The binder covered a mostly helical surface of bacterial large ribosomal subunit protein uL29, running from an acidic stretch near the N-terminus to a helix rich in lysine and arginine. It was an antibody Fv, with VH and VL each numbered sequentially. All structures and outcomes were computed, so every effect on binding is a prediction rather than a measurement.

Target sequence: MNADELRSLEVVDLEAKVKALEEDLFKVRFQHATAQLSDTSKIGKAKRLLARARTLLAERKAAAAS

Starting design: VH: EVQLVESGGGLVQPGGSLRLSCAASGYTFSLHSIHWVRQAPGKGLEWVGMILPATRLTRFNPNFKDRFTISADTSKNTAYLQMNSLRAEDTAVYYCATTEDSFEAFAYWGQGTLVTVSS VL: DIQMTQSPSSLSASVGDRVTITCKSSQSIYDDDDDDNDLAWYQQKPGKAPKLLIYWADTLESGVPSRFSGSGSGTDFTLTISSLQPEDFATYYCQQYYSNPRTFGQGTKVEIK

The predicted pose of the binder on its target:
């Protein structure tokens, strides 16, 4: 999901997406730890995408509070 | 297991209309964009457009914007491609495809449905 | 629109050969925000849907044999098959997903010599 698509989500769907990305990051870390994944760039990209989604969620919640 | 199944293809005359369906399962339908990609016989792949079902956000290849529309029914986990004013050059296999959570490449494809536009 | 140009349009090769396919985009598809190139490679066999091989220009999709590799950045990209196998005779497409409309290369058919 690109940035424009993430920005279009309502809070409940964005929370669901954050949870899915957390699970994906766990899976990617597990694959690396078991030598099923030799390239660590996947871990870095998964972290970056999760961080973007969390930032958008926090911004969305802050806007709702004001 | 992610599955995408296209249906609704067939023979139609020029100027006619046809609605294709893409039935999805095995993932959170509303949170992954559905893309339509076509391939004319013996030709390459051409992106038609997409929908994000959660928000109904759509994007189109400009070549199809005026004649084709894309919709989704989240209660049925199904996306639709409505094709109007069909021409002979619209003859193709039509695929639906979707992405993973972390990247926008088309990780999952249906097997396609054939549309033949012929008088 | 970003145009994708593949080279060659077709090639003939023998089992065990090293095969190289190139793909050029009409403008950079490097995403500064994600530090990646939004380029995918697909394999397609007759009568079948395309299959994702590589995304982010150089990352192998799960289950894809390690003889496939991708490289390149910006506008110039390469798919390499290090030792061609009988099941690798197919048509290969590059595709950019940097911007809409998403666009594909014209394809490269790899045939048995």
């Amino acid at each position: 999901m690109n940035a424009d698509e993430l920005r279009s989500l309502e809070v409940v769907d964005l929370e669901a997406k954050v949870k899915a990305l957390e699970e994906d990051l766990f899976k990617v870390r597990f694959q690396h730890a078991t030598a099923q994944l030799s390239d660590t760039s996947k871990i870095g990209k998964a972290k970056r995408l999760l961080a973007r989604a969390r930032t958008l969620l926090a911004e969305r919640k802050a806007a709702a509070a004001s | 297991e992610v599955q995408l199944v296209e249906s609704g293809g067939g023979l139609v005359q020029p100027g006619g209309s046809l609605r294709l369906s893409c039935a999805a399962s095995g993932y959170t339908f509303s949170l992954h964009s559905i893309h339509w990609v076509r391939q004319a016989p013996g030709k390459g792949l051409e992106w038609v457009g997409m929908i994000l079902p959660a928000t109904r956000l759509t994007r189109f290849n400009p070549n199809f914007k005026d004649r084709f529309t894309i919709s989704a029914d989240t209660s049925k986990n199904t996306a639709y491609l409505q094709m109007n004013s069909l021409r002979a050059e619209d003859t193709a296999v039509y695929y639906c495809a979707t992405t993973e959570d972390s990247f926008e490449a088309f990780a999952y494809w249906g097997q396609g449905t054939l549309v033949t536009v012929s008088s | 629109d970003i145009q994708m140009t593949q080279s060659p349009s077709s090639l003939s090769a023998s089992v065990g050969d090293r095969v190289t396919i190139t793909c050029k985009s009409s403008q950079s598809i490097y995403d500064d925000d994600d530090d990646d190139n939004d380029l995918a490679w697909y394999q397609q066999k007759p009568g079948k849907a395309p299959k994702l091989l590589i995304y982010w220009a150089d990352t192998l999709e799960s289950g894809v044999p390690s003889r496939f590799s991708g490289s390149g950045s910006g506008t110039d990209f390469t798919l390499t098959i290090s030792s061609l196998q009988p099941e690798d005779f197919a048509t290969y497409y590059c595709q950019q997903y940097y911007s809409n409309p998403r666009t594909f290369g014209q394809g490269t058919k790899v045939e048995i010599k």

The first trial, VH L52M, was predicted to reduce affinity. This CDR-H2 leucine had rested against target M1 and E5, whereas the methionine variant could not be placed reliably. A longer, more flexible side chain may have fitted less well, and the starting design was kept.

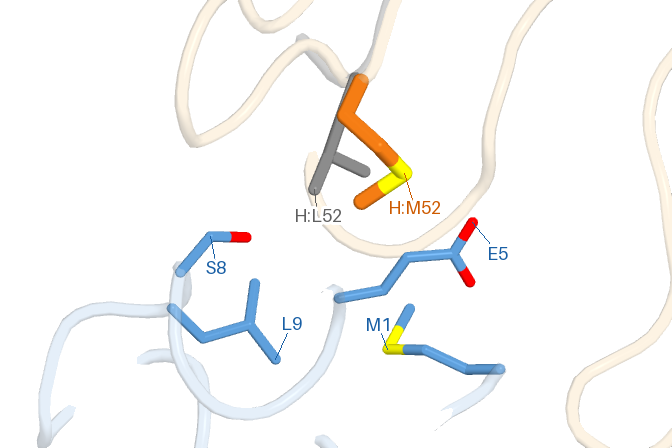
VH L52M near target M1, E5, S8 and L9, with the old side chain gray, the new one orange and target residues blue. In every panel, a dashed line is a polar contact in that particular model; the discussion ignores those that don't recur across predictions.

With VH T58I, R59H and D101E engineered in, the target was expected to find the binder a tighter partner. Positions 58 and 59 made no lasting contact before or after. In CDR-H3, the longer glutamate kept the salt bridge to target K17, added a backbone hydrogen bond to it and reached target D24. No swap could be credited alone, and all three were carried forward.

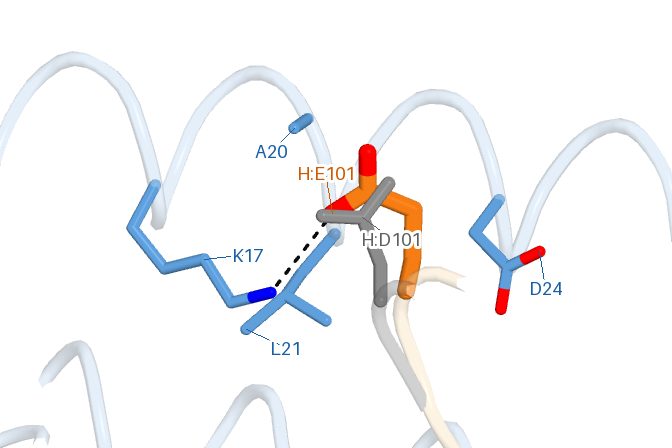
VH D101E beside target K17, A20, L21 and D24.

VH T55S was a large predicted gain for binding. Threonine had lain against target S8 and L9; serine kept both contacts and hydrogen-bonded to S8. Losing the methyl group probably let CDR-H2 settle closer, since VH A54 now met target D13 and VH L57 met target D4. This became the best design so far.

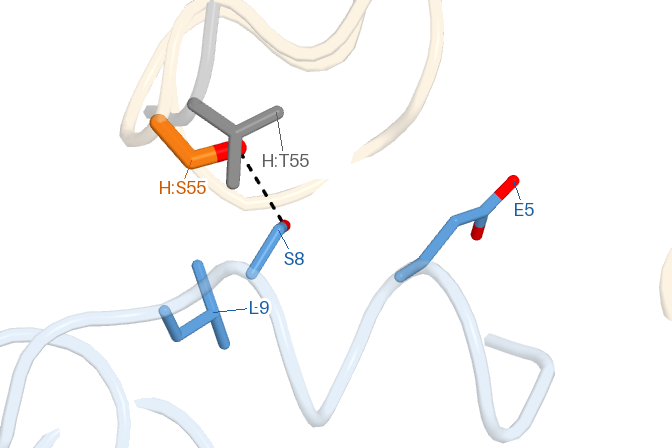
VH T55S beside target E5, S8 and L9.

On the next prediction, VH L52V made binding weaker. Leucine had spanned target M1, E5 and L9, but valine touched only E5, apparently too short to fill the space. Leucine was retained.

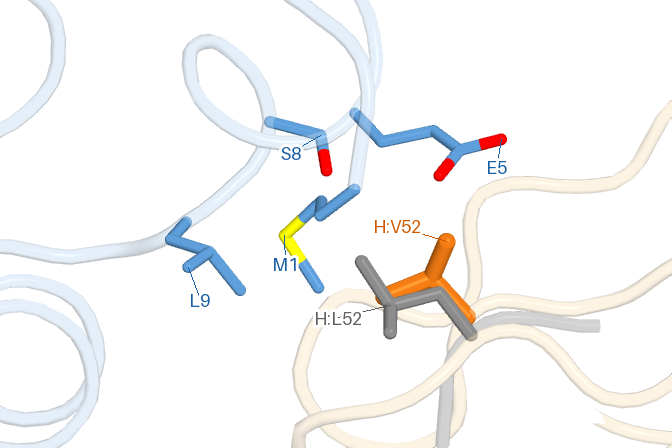
VH L52V near target M1, E5, S8 and L9.

The pair VH L31G and L57V was modelled as strongly affinity-reducing. L31, in CDR-H1, had contacted target A16 and K17, while L57 had covered target D4, E5 and S8. Both swaps removed nonpolar bulk, but with no dependable structure their effects could not be separated. Neither was kept.

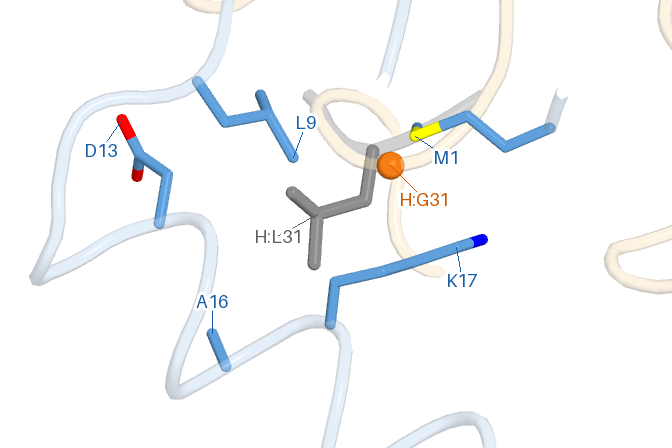
VH L31G, laid onto the earlier design's pose, with target M1, L9, D13, A16 and K17.

Introducing VH E104N and VL Y55D gave a binder predicted to hold the target more tightly. Glutamate 104 had hydrogen-bonded to the backbone of target M1 but sat near the like charge of target E5. Neutral asparagine kept that bond and added one to the backbone of target N2, plausibly relieving repulsion too. The framework swap at VL 55 gave up only a glancing contact with target K42. The pair was carried forward.

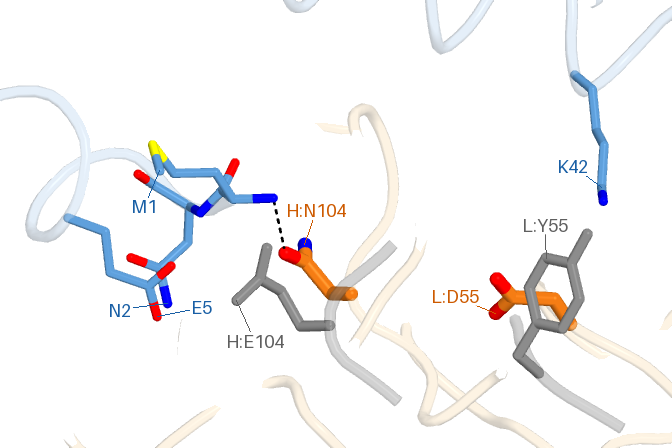
VH E104N and VL Y55D with target M1, N2, E5 and K42.

VH L31G, now tried alone, was a predicted loss for binding. Leucine's contact with target A16 and its backbone hydrogen bond to target K17 disappeared, leaving glycine just grazing K17. VH L52 also lost target E5 and L9, suggesting that L31 helped seat the neighbouring loop. The swap was dropped.

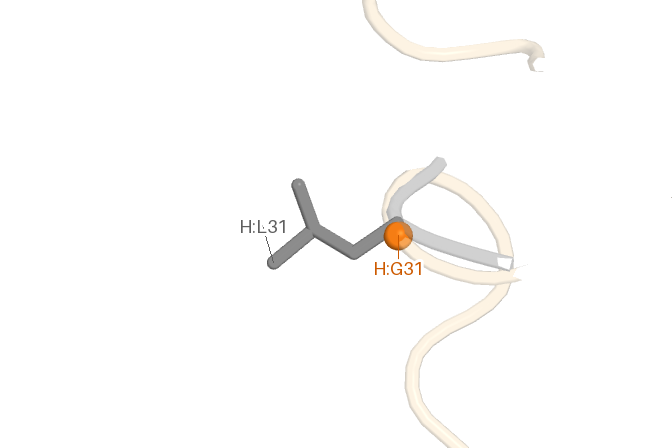
VH L31G, with the old binder laid onto the new pose and no target residue close enough to draw.

Together, VH S33E and L52I were expected to make binding much weaker. Serine 33 had only brushed target E5; glutamate hydrogen-bonded to the backbone of target M1 but brought a negative charge close to E5. Isoleucine kept target M1 and E5 while losing L9. Repulsion and poorer fit may both have contributed, and the pair was discarded.

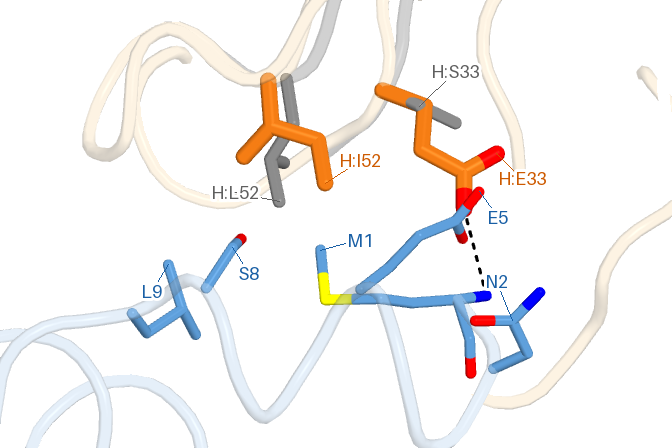
VH S33E and L52I near target M1, N2, E5, S8 and L9.

The CDR-L2 swaps VL W56L and D58S were computed to enhance affinity. Leucine preserved tryptophan's contacts with target K42 and K45 and added S41, so a large ring seemed unnecessary. Serine lightly touched target S38 and D39, replacing an aspartate that had no stable contact by then but had begun near the like charge of D39. VH F103 also gained target V28. Both swaps joined the best design so far.

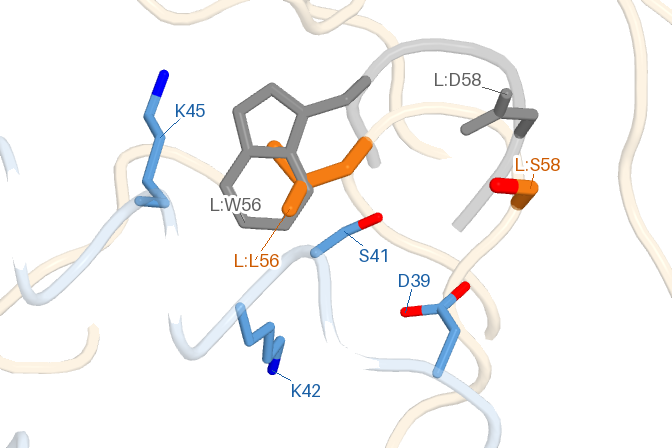
VL W56L and D58S beside target D39, S41, K42 and K45.

Given VH F103D with VL T59L and S62Q, the target was predicted to find a looser partner. Aspartate kept the backbone hydrogen bond to target M1 and formed a salt bridge with target K42, but surrendered the ring's contacts with target V28 and K45. Leucine 59 could not make threonine's hydrogen bond to target D39, and position 62 remained peripheral. The new bridge apparently did not offset these losses, and none of the swaps was adopted.

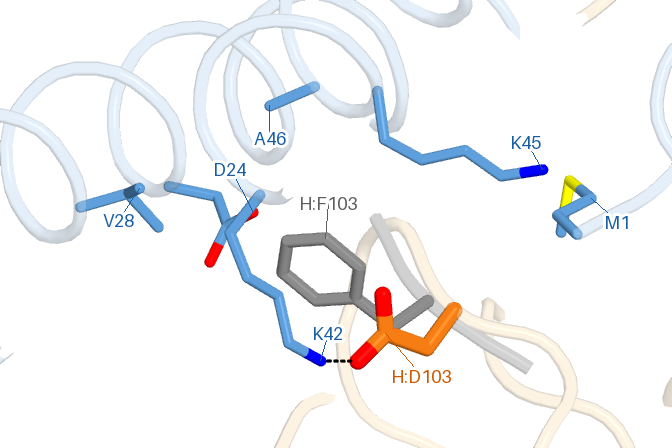
VH F103D among target M1, D24, V28, K42, K45 and A46.

VH E101T with VL S58K was roughly binding-neutral in the model. Threonine lost the salt bridge to target K17 but kept the backbone hydrogen bond and added contact with target L21. Lysine, like serine, only skimmed target D39. The bridge therefore seemed dispensable in this combination, and the best design so far stood.

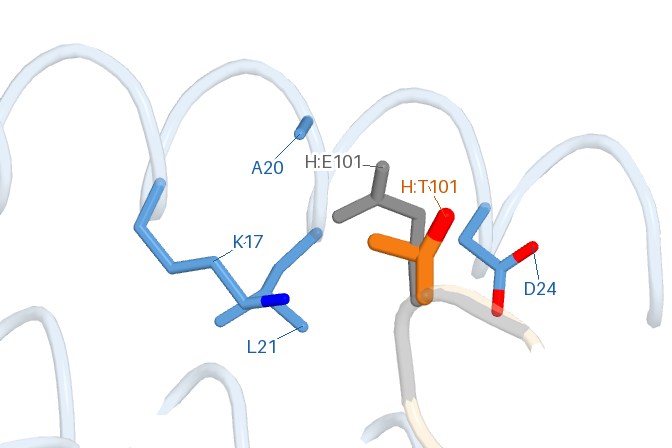
VH E101T beside target K17, A20, L21 and D24.

Combining VH L52I and S55T with VL T59I made predicted binding far weaker. Isoleucine 52 retained only target M1, threonine 55 lost the hydrogen bond to target S8, and isoleucine 59 lost the one to target D39. The result agreed with the earlier preference for serine at VH 55, although blame could not be divided. All three were set aside.

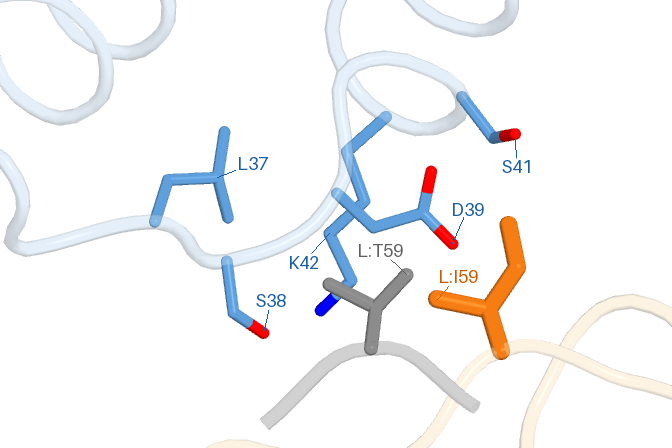
VL T59I near target L37, S38, D39, S41 and K42.

VH L31V with VL D34L was predicted to lower affinity sharply. Valine scarcely reached target K17, whereas leucine had lain along target D13, A16 and K17. In CDR-L1, leucine 34 contacted target R48, L49 and R52 but forfeited aspartate's salt bridges to target K45, R48 and R52. Nonpolar contact was probably a poor substitute on so basic a patch, and neither swap was retained.

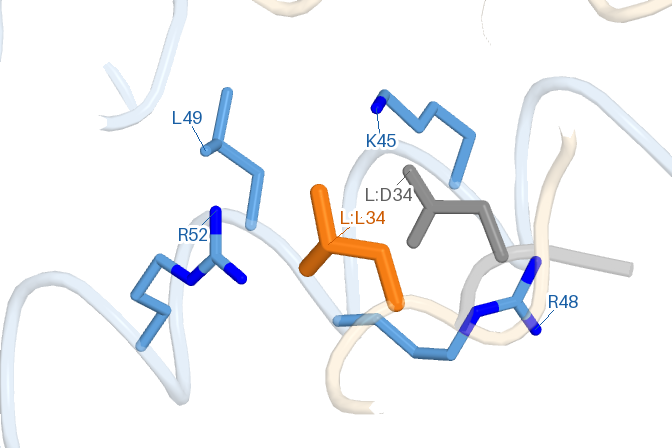
VL D34L beside target K45, R48, L49 and R52.

A binder carrying VH L52N and N104F with VL D34Q was expected to be a much looser partner. No trustworthy complex emerged, so contacts could not explain the result. Chemically, the swaps removed the leucine against target M1, E5 and L9, the amide beside the target's N-terminus and the charge facing its basic helix. They were not carried forward.

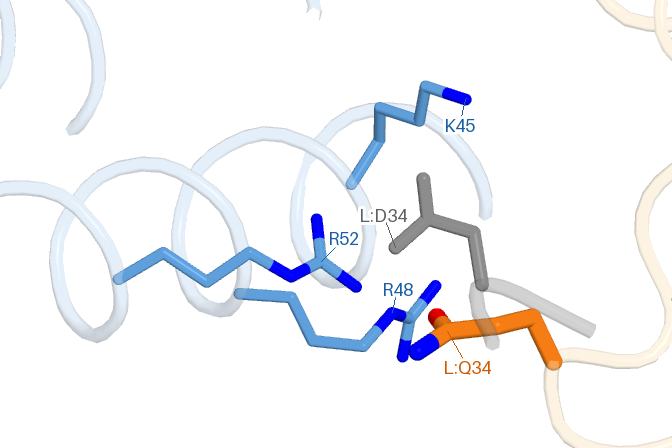
VL D34Q, laid onto the earlier design's pose, with target K45, R48 and R52.

VH A54G with S102R was a large predicted loss for binding. Glycine weakened alanine's contact with target D13. Arginine exchanged serine's hydrogen bonds to target D24 for a salt bridge, but approached the like charge of target K42. VH F103 also lost target V28, and VH E100 its bridge to target K27, suggesting that the added bulk disturbed CDR-H3. Both swaps were rejected.

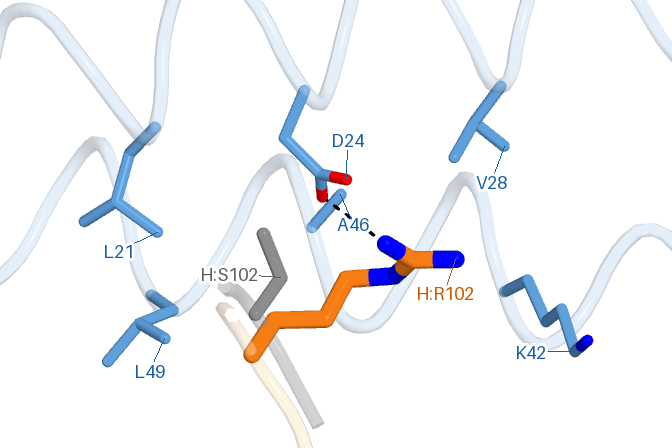
VH S102R among target L21, D24, V28, K42, A46 and L49.

The overall best design was thus the one from the ninth trial, carrying VH T55S, T58I, R59H, D101E and E104N with VL Y55D, W56L and D58S. Its interface was modelled with confidence, and its predicted binding was far better than at the start.

Final design: VH: EVQLVESGGGLVQPGGSLRLSCAASGYTFSLHSIHWVRQAPGKGLEWVGMILPASRLIHFNPNFKDRFTISADTSKNTAYLQMNSLRAEDTAVYYCATTEESFNAFAYWGQGTLVTVSS VL: DIQMTQSPSSLSASVGDRVTITCKSSQSIYDDDDDDNDLAWYQQKPGKAPKLLIDLASTLESGVPSRFSGSGSGTDFTLTISSLQPEDFATYYCQQYYSNPRTFGQGTKVEIK

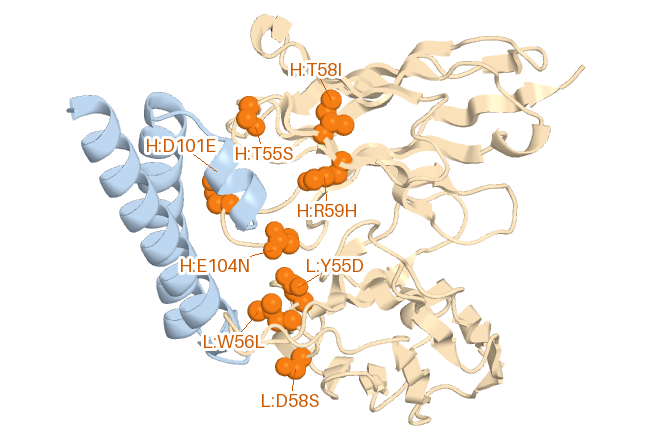
The final complex, with the target pale blue, the binder pale orange and side chains that differ from the start as orange spheres.

For this target, the predictions favored leucine at VH 31 against target D13, A16 and K17, leucine at VH 52 against target M1, E5 and L9, and serine at VH 55 bonding to target S8. These preferences had support from single swaps.

Combined swaps pointed less firmly to a neutral amide at VH 104 by the target's N-terminus, a small polar residue at VH 102 by target D24, and an aromatic ring at VH 103 over target V28. They also favored aspartate at VL 34 facing the basic helix, leucine at VL 56 over target K42 and K45, and a hydroxyl at VL 59 for target D39, while VH 101 appeared more tolerant. The changes to avoid were shortening or reshaping the VH leucines, placing acid near target E5, and trading close-fitting contacts for an isolated salt bridge.